# Minibinder design against an Amycolatopsis Gp19/Gp15/Gp42 family protein

The target is a Gp19/Gp15/Gp42 family protein from Amycolatopsis, or possibly one domain of it.

Target sequence: MVATSYATAADVATVLLVDFNAAETAKAEALLRYVSAIMRKRLRGVGADLDAGIADGSIEPDLAEGVCVDVVSQAVEVKRGVKSEAHPEYTIVFQDATAANLDLTAGQIELLTPTEQDASHQRGKAFSVHPG

The starting design is a 68-residue minibinder: SPNLIIVWKGPITEKEYEKKRRISYRIEREVRKRYPVYARLIKDGYRPEARPVRYRGRDAIMIEYIPQ

Computed backbone of the complex, before any changes:
């Protein structure tokens, strides 16, 4: 029932150099749960299992933490930044990117995806894989 | 991905769309210089794509960042 997050609200607050009150903490925790689910989904999309990879050492847990913090902290930073810029002939609206900014970039997916060297190094102890 | 919406003062006619689309890409390039979140998307392999939208009853061009 309770989803596992790869980072904490304190980690996000530390990166942003801010203190969170209780409401901000609760919101950050919700974002962390959502981004963690997105991370699991995106890794499945490239044939990897994030939690299994962390458990067997083929994916560094600190790397998963770093990606999770990076995605959430940038979403929080955008919300605190500029909502629009007015210019004489147009206005730029920075659309609320909470859902869009909560997705992984291709580089972040690649960073978390085991290489053939990483998978080969770890796969020796679980080569005959079975679900479960 | 975060979106940018460039809301033009007047309507965007069919004749003007390609010109405004090109200008909107130029605007996006300037935005990424000022806001690191957008520059990071480019570095991570996303590309901006423009399309026409309506925004609060006005003609606009949305820049979406599409993964490659």
């Amino acid at each position: 029932m309770v989803a596992t997050s790869y980072a904490t609200a304190a980690d996000v607050a530390t990166v942003l150099l801010v203190d969170f009150n209780a409401a901000e903490t609760a919101k950050a925790e919700a974002l962390l749960r959502y981004v963690s689910a997105i991370m699991r989904k995106r890794l499945r999309g490239v044939g990897a299992d994030l939690d299994a990879g962390i458990a067997d050492g083929s994916i560094e847990p600190d790397l998963a933490e770093g990606v999770c913090v990076d995605v959430v902290s940038q979403a929080v930073e955008v919300k605190r930044g500029v909502k629009s810029e007015a210019h004489p002939e147009y206005t730029i609206v920075f659309q609320d990117a909470t859902a869009a900014n909560l997705d992984l970039t291709a580089g972040q997916i690649e960073l978390l995806t085991p290489t053939e060297q990483d998978a080969s190094h770890q796969r020796g102890k679980a080569f005959s894989v079975h679900p479960g | 991905s975060p979106n940018l919406i460039i809301v033009w003062k007047g309507p965007i006619t069919e004749k003007e769309y390609e010109k405004k689309r090109r200008i909107s890409y130029r605007i996006e390039r300037e935005v990424r210089k000022r806001y690191p979140v957008y520059a990071r998307l480019i570095k991570d392999g996303y590309r901006p794509e423009a399309r026409p939208v309506r925004y609060r009853g006005r003609d606009a061009i949305m820049i979406e960042y599409i993964p490659q």

The site centres on the target strand from Tyr90 to Gln95. The binder's first strand pairs with it through backbone hydrogen bonds, while binder side chains cover target Tyr90, Ile92 and Phe94. All structures and binding effects described here are computed predictions, not measurements.

## The paired strand and its hydrophobic face

Versus the starting design, Leu4Ile is predicted to bind about equally well. Either isomer in the binder's first strand rests against target Phe94. Binder Val31 gains contact with target Ile92, while binder Asn3 loses its backbone hydrogen bond to target Gln95. The mutation is not kept.

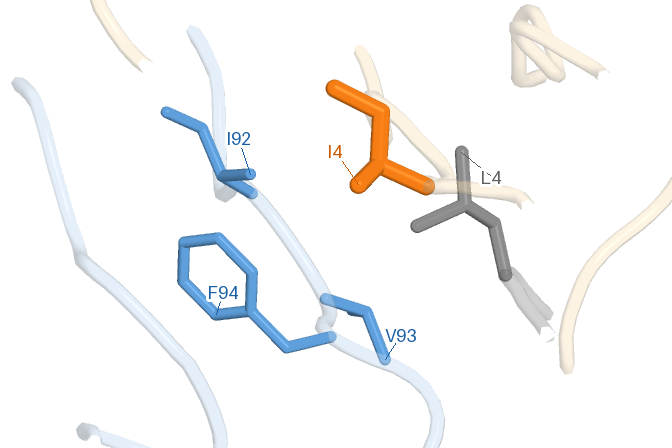
Leu4Ile near target Ile92 and Phe94, with the old side chain gray, the new one orange and target residues blue. Dashes in these pictures mark polar contacts in a single prediction; the text follows the consensus of the predictions, so the two can differ.

Given Arg34Tyr + Leu41Gly, binding is expected to diminish, and the pair is dropped. Arg34, in the binder's first helix, forms a salt bridge with target Glu85, while Leu41, in the second, has no steady contact. The mutant cannot be placed reliably on the target. Losing the charge pair or loosening a helix with glycine could each be responsible.

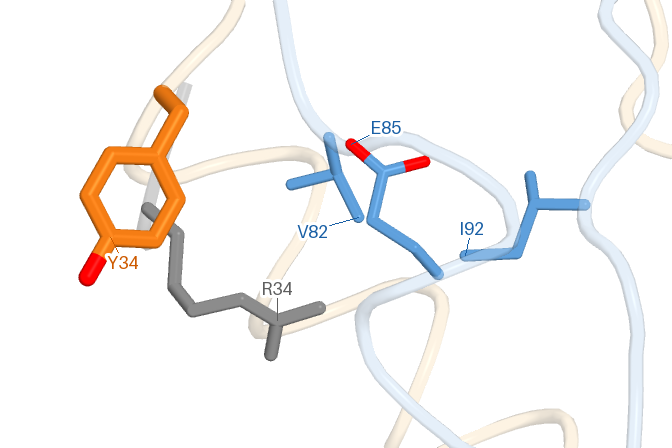
Arg34Tyr with target Val82, Glu85 and Ile92.

Carrying Ile27Met + Tyr55Phe, the binder is impaired in predicted binding, so the starting design stays. Binder Ile27, in the first helix, lies against target Tyr90 and Ile92, and binder Tyr55, in the second strand, against target Val93. No dependable complex emerges for the mutant. Methionine's flexibility or the missing hydroxyl may matter, but their effects cannot be separated.

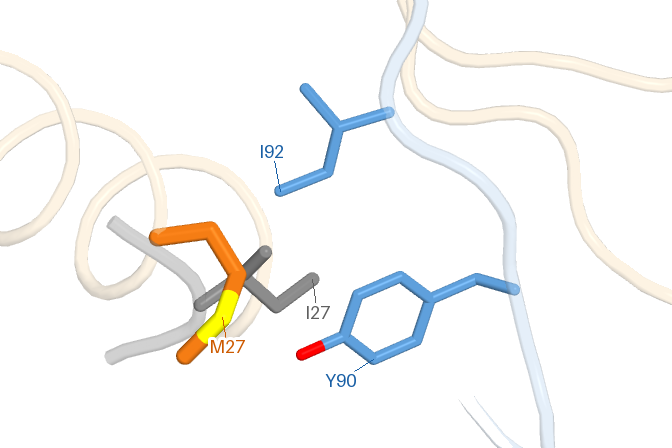
Ile27Met with target Tyr90 and Ile92.

## The N-terminal segment and the interface rim

With Asn3Ser, the binder is predicted to hold the target about as firmly. This first-strand position keeps its backbone hydrogen bond to target Gln95 but loses the side-chain one, which therefore seems dispensable. Asn3 stays.

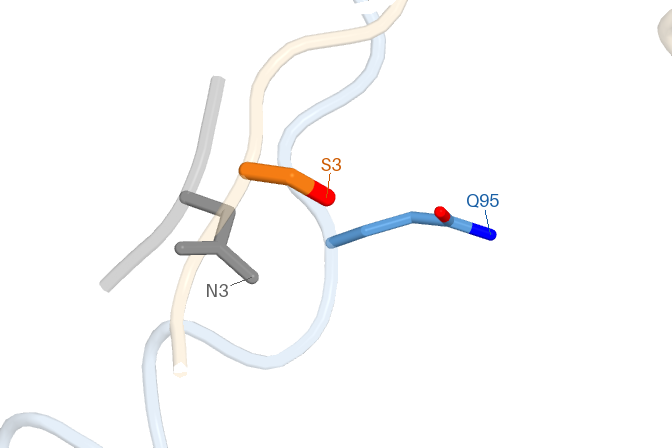
Asn3Ser beside target Gln95.

In silico, the Asp44Glu mutant's affinity is on par with the best design so far. Asp44, in the binder's second helix, has no steady partner, whereas the longer glutamate reaches target Thr105. That contact apparently adds little, and the mutation is set aside.

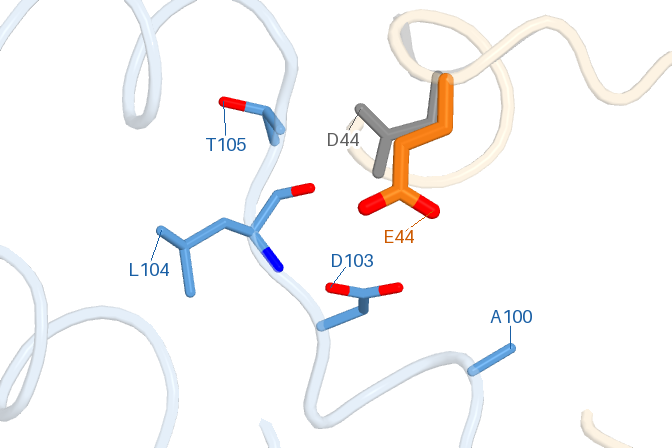
Asp44Glu near target Asp103, Leu104 and Thr105, with the old binder overlaid on the new pose.

Ser1Thr is classed as neutral for predicted affinity and is not kept. Neither residue at the binder's tip engages the target consistently, although binder Lys9 picks up a contact with target Pro88.

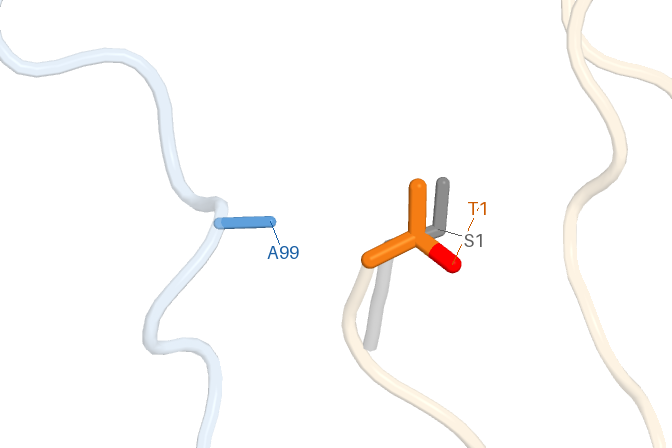
Ser1Thr near target Ala99, with the old binder overlaid on the new pose.

Versus the best design so far, Asn3Thr + Ile5His is modelled to bind equally well. Both strand positions keep their backbone bonds, to target Gln95 and Val93 respectively, and histidine touches target Gln95 as isoleucine does. The side-chain bond from position 3 disappears, and binder Ile6 gains contact with target Ile92. Neither mutation is carried forward.

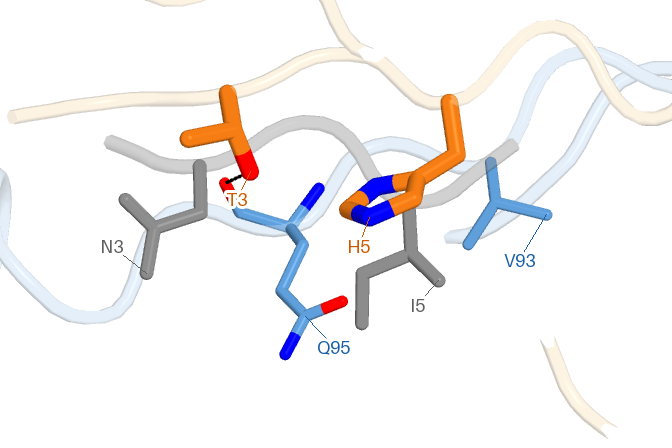
Asn3Thr + Ile5His with target Val93 and Gln95.

Given Asn3Gln, expected binding is essentially unaltered, and Asn3 again stays. The longer amide loses the side-chain hydrogen bond to target Gln95 while the backbone bond persists, as with serine and threonine.

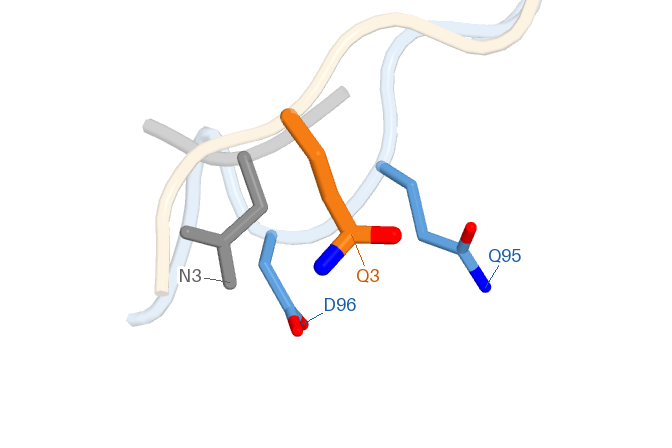
Asn3Gln with target Gln95 and Asp96.

Carrying Ile5Val, the binder is about unchanged in predicted binding. Valine, also beta-branched and suited to strands, preserves the backbone bond to target Val93 and the contact with target Gln95. Pairing here seems to tolerate different side chains. Ile5 is retained.

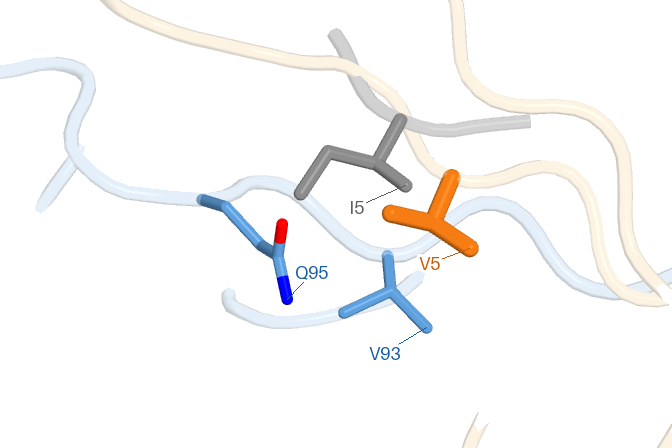
Ile5Val with target Val93 and Gln95.

With Pro2Leu, the modelled binder holds the target about as firmly as before. This position in the binder's N-terminal loop trades target Ala97 for target Val78, plausibly an even exchange of nonpolar contacts. The mutation is not adopted.

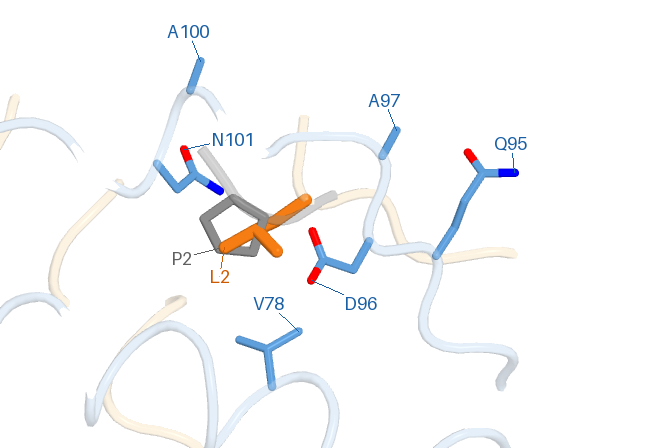
Pro2Leu with target Val78, Asp96 and Ala97.

In silico, the affinity of Tyr46Leu roughly matches the best design so far. Neither side chain, in the binder's second strand, makes a lasting target contact, though binder Lys9 again meets target Pro88. Tyr46 stays.

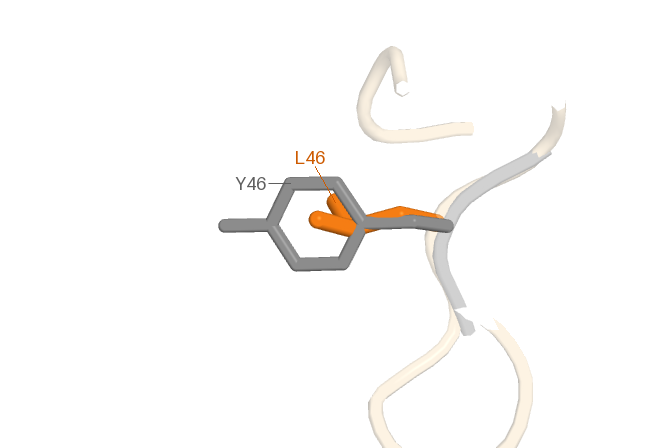
Tyr46Leu, with the old binder overlaid on the new pose and no target residue close enough to draw.

Arg40Gln is predicted to be affinity-neutral and is left out. Neither polar residue on the binder's second helix finds a steady partner, so removing the charge appears to matter little.

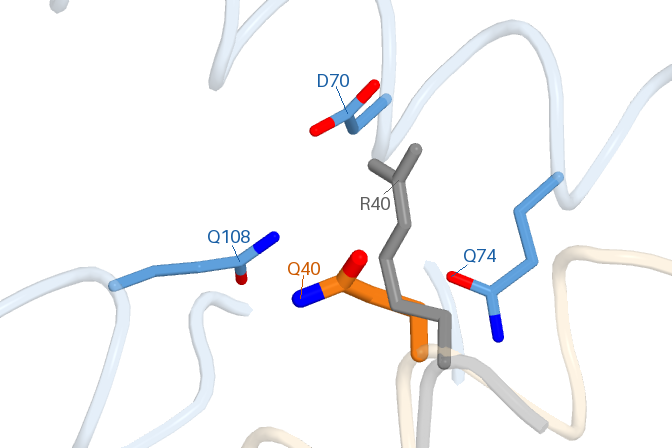
Arg40Gln with target Asp70, Gln74 and Gln108.

Versus the best design so far, still the starting one, Leu4Phe is computed to bind about as well. The larger ring reaches target Ile92 as well as Phe94, and binder Lys9 touches target Pro88. Binder Asn3 loses its backbone bond to target Gln95, which may offset the added packing. Leu4 stays.

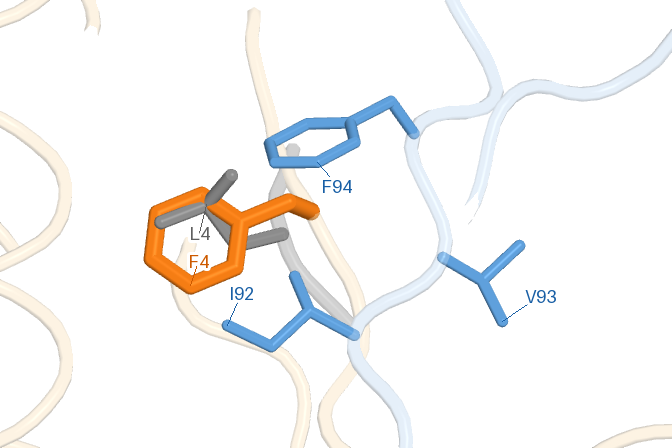
Leu4Phe near target Ile92 and Phe94, with the old binder overlaid on the new pose.

## The N-terminal loop, second helix and neighbouring strands

Given Pro2Ile + Arg40Ile, binding is expected to improve, and this mutant becomes the best design so far. Binder Ile2 keeps proline's contact with target Ala97, adds target Asp96, and hydrogen-bonds through its backbone to target Lys27. Binder Ile40 settles against Leu31 and Tyr34 on a target helix, a nonpolar patch suited to a branched hydrocarbon, whereas arginine has no steady contact.

Binder Ser1 also gains hydrogen bonds to target Glu24, Lys27 and Asp96, while binder Ile5 loses contact with target Gln95. Engaging the helix alongside the strand probably explains the gain, though this mutant cannot divide the credit between its mutations.

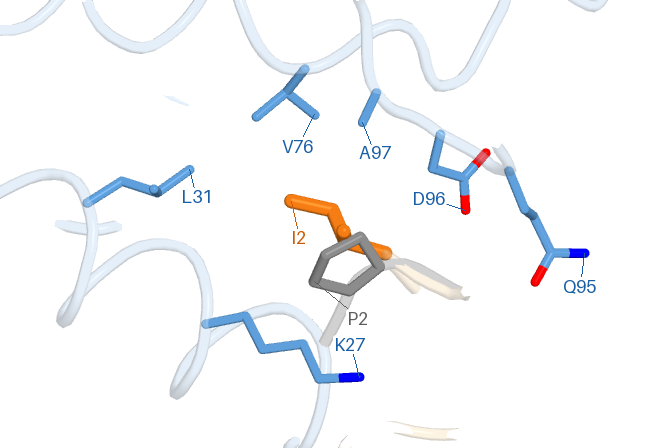
Pro2Ile near target Lys27, Asp96 and Ala97, with the old binder overlaid on the new pose.

Carrying Tyr46Phe as well, the binder is greatly improved in predicted binding, and the mutation is kept. In the current complex binder Tyr46 lies against target Lys27, and phenylalanine touches target Ala26 too. Without its hydroxyl, the ring may sit more easily against the alanine methyl and the lysine's hydrocarbon stem. Binder Lys9 loses a hydrogen bond to the backbone of target Pro88. These small changes only partly explain so large a gain.

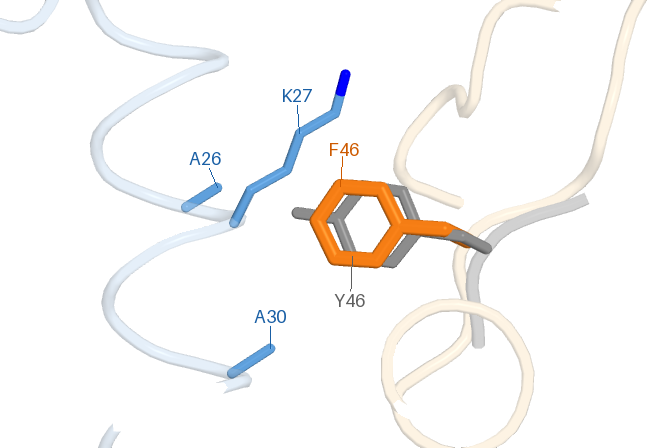
Tyr46Phe with target Ala26, Lys27 and Ala30.

With Met62Asp, the binder is predicted to hold the target more firmly, and this mutation is also carried forward. Met62, in the binder's third strand, only grazes target Gln95, and aspartate has no steady contact. Elsewhere, binder Glu64 gains a salt bridge with target Lys27, while binder Ile2 loses target Ala97 and binder Asn3 loses its side-chain bond to target Gln95. The benefit is presumably indirect, perhaps through the new charge pair.

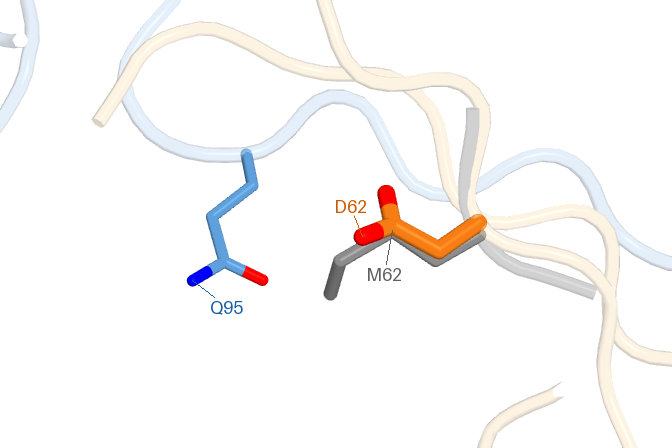
Met62Asp near target Gln95.

In silico, the Pro36Thr mutant's affinity declines relative to the best design so far, and it is discarded. Pro36 starts the binder's second helix and nestles against target Ala100 and Asn101. Threonine instead touches target Tyr34 and hydrogen-bonds to target Asn101, while binder Tyr35 loses contact with target Thr98. Proline's rigid ring may fit this target loop in a way that a new hydrogen bond cannot replace.

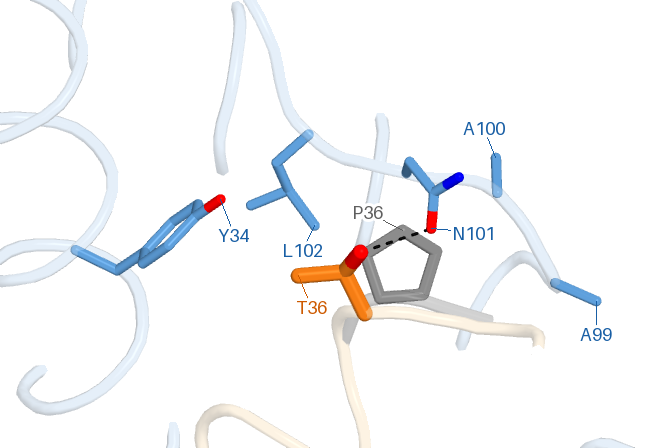
Pro36Thr with target Tyr34, Ala100 and Asn101.

Ile2Glu is predicted to be strongly affinity-reducing and is rejected. Binder Ile2 lies against target Asp96 and bonds through its backbone to target Lys27, whereas the mutant's position on the target is uncertain. A carboxylate beside that aspartate would plausibly be repelled and be costly to bury, unlike proline, leucine or isoleucine.

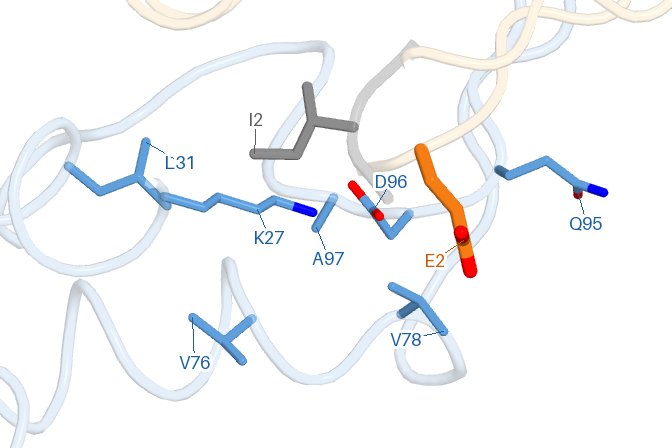
Ile2Glu with target Lys27, Leu31, Val76 and Asp96.

Versus the best design so far, Ile40Arg is predicted to bind far worse, and Ile40 stays. Isoleucine contacts target Leu31, Tyr34 and Leu102, and restoring arginine leaves no trustworthy binding arrangement. This single reversion suggests that the design now depends on nonpolar packing at position 40. That also fits the neutral Arg40Gln result, which only exchanges one polar residue for another.

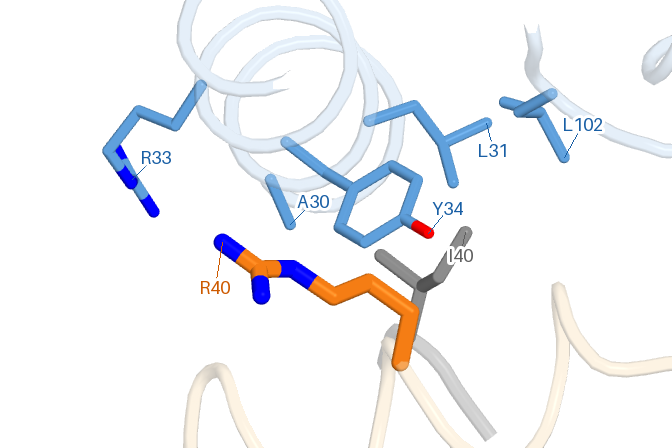
Ile40Arg near target Leu31, Tyr34 and Leu102, with the mutant overlaid on the earlier design's pose.

## The whole interface

The best design overall carries Pro2Ile + Arg40Ile + Tyr46Phe + Met62Asp. It is predicted to bind far better than the starting design, and its interface is modelled with confidence.

Final sequence: SINLIIVWKGPITEKEYEKKRRISYRIEREVRKRYPVYAILIKDGFRPEARPVRYRGRDAIDIEYIPQ

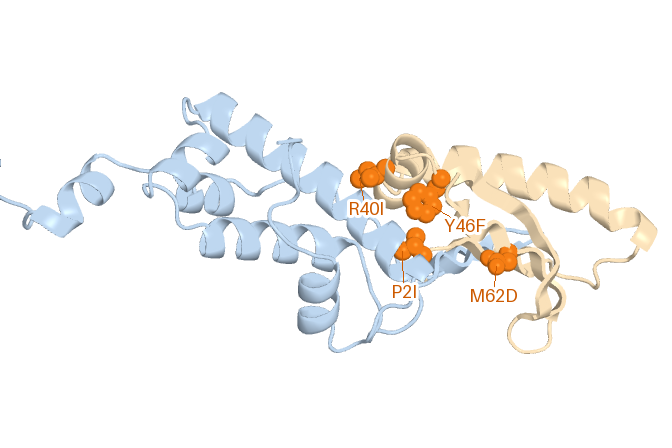
The final complex, with the target pale blue, the binder pale orange and side chains that differ from the start as orange spheres.

The predictions favor a binder that engages both the target's strand and its nearby helix. Binder positions 3, 5, 7 and 9 pair through their backbones with target Gln95, Val93, Thr91 and Glu89, and positions 3 and 5 accept several side chains in the starting design. Nonpolar binder residues Leu4, Ile6, Trp8, Ile27 and Val31 cover target Tyr90, Ile92 and Phe94, while binder Arg34 pairs with target Glu85.

At the helix, the predictions favor isoleucine at binder position 40 against target Leu31 and Tyr34, and phenylalanine at 46 against target Ala26 and Lys27. Acidic binder residues Asp44 and Glu64 meet target Arg33 and Lys27, with binder Asp62 apparently helping indirectly. Along the target loop that follows the strand, they favor a nonpolar residue at binder position 2 and proline at 36.

They weigh most heavily against glutamate at position 2 and arginine at 40, and also against threonine at 36 and the pairs Arg34Tyr + Leu41Gly and Ile27Met + Tyr55Phe.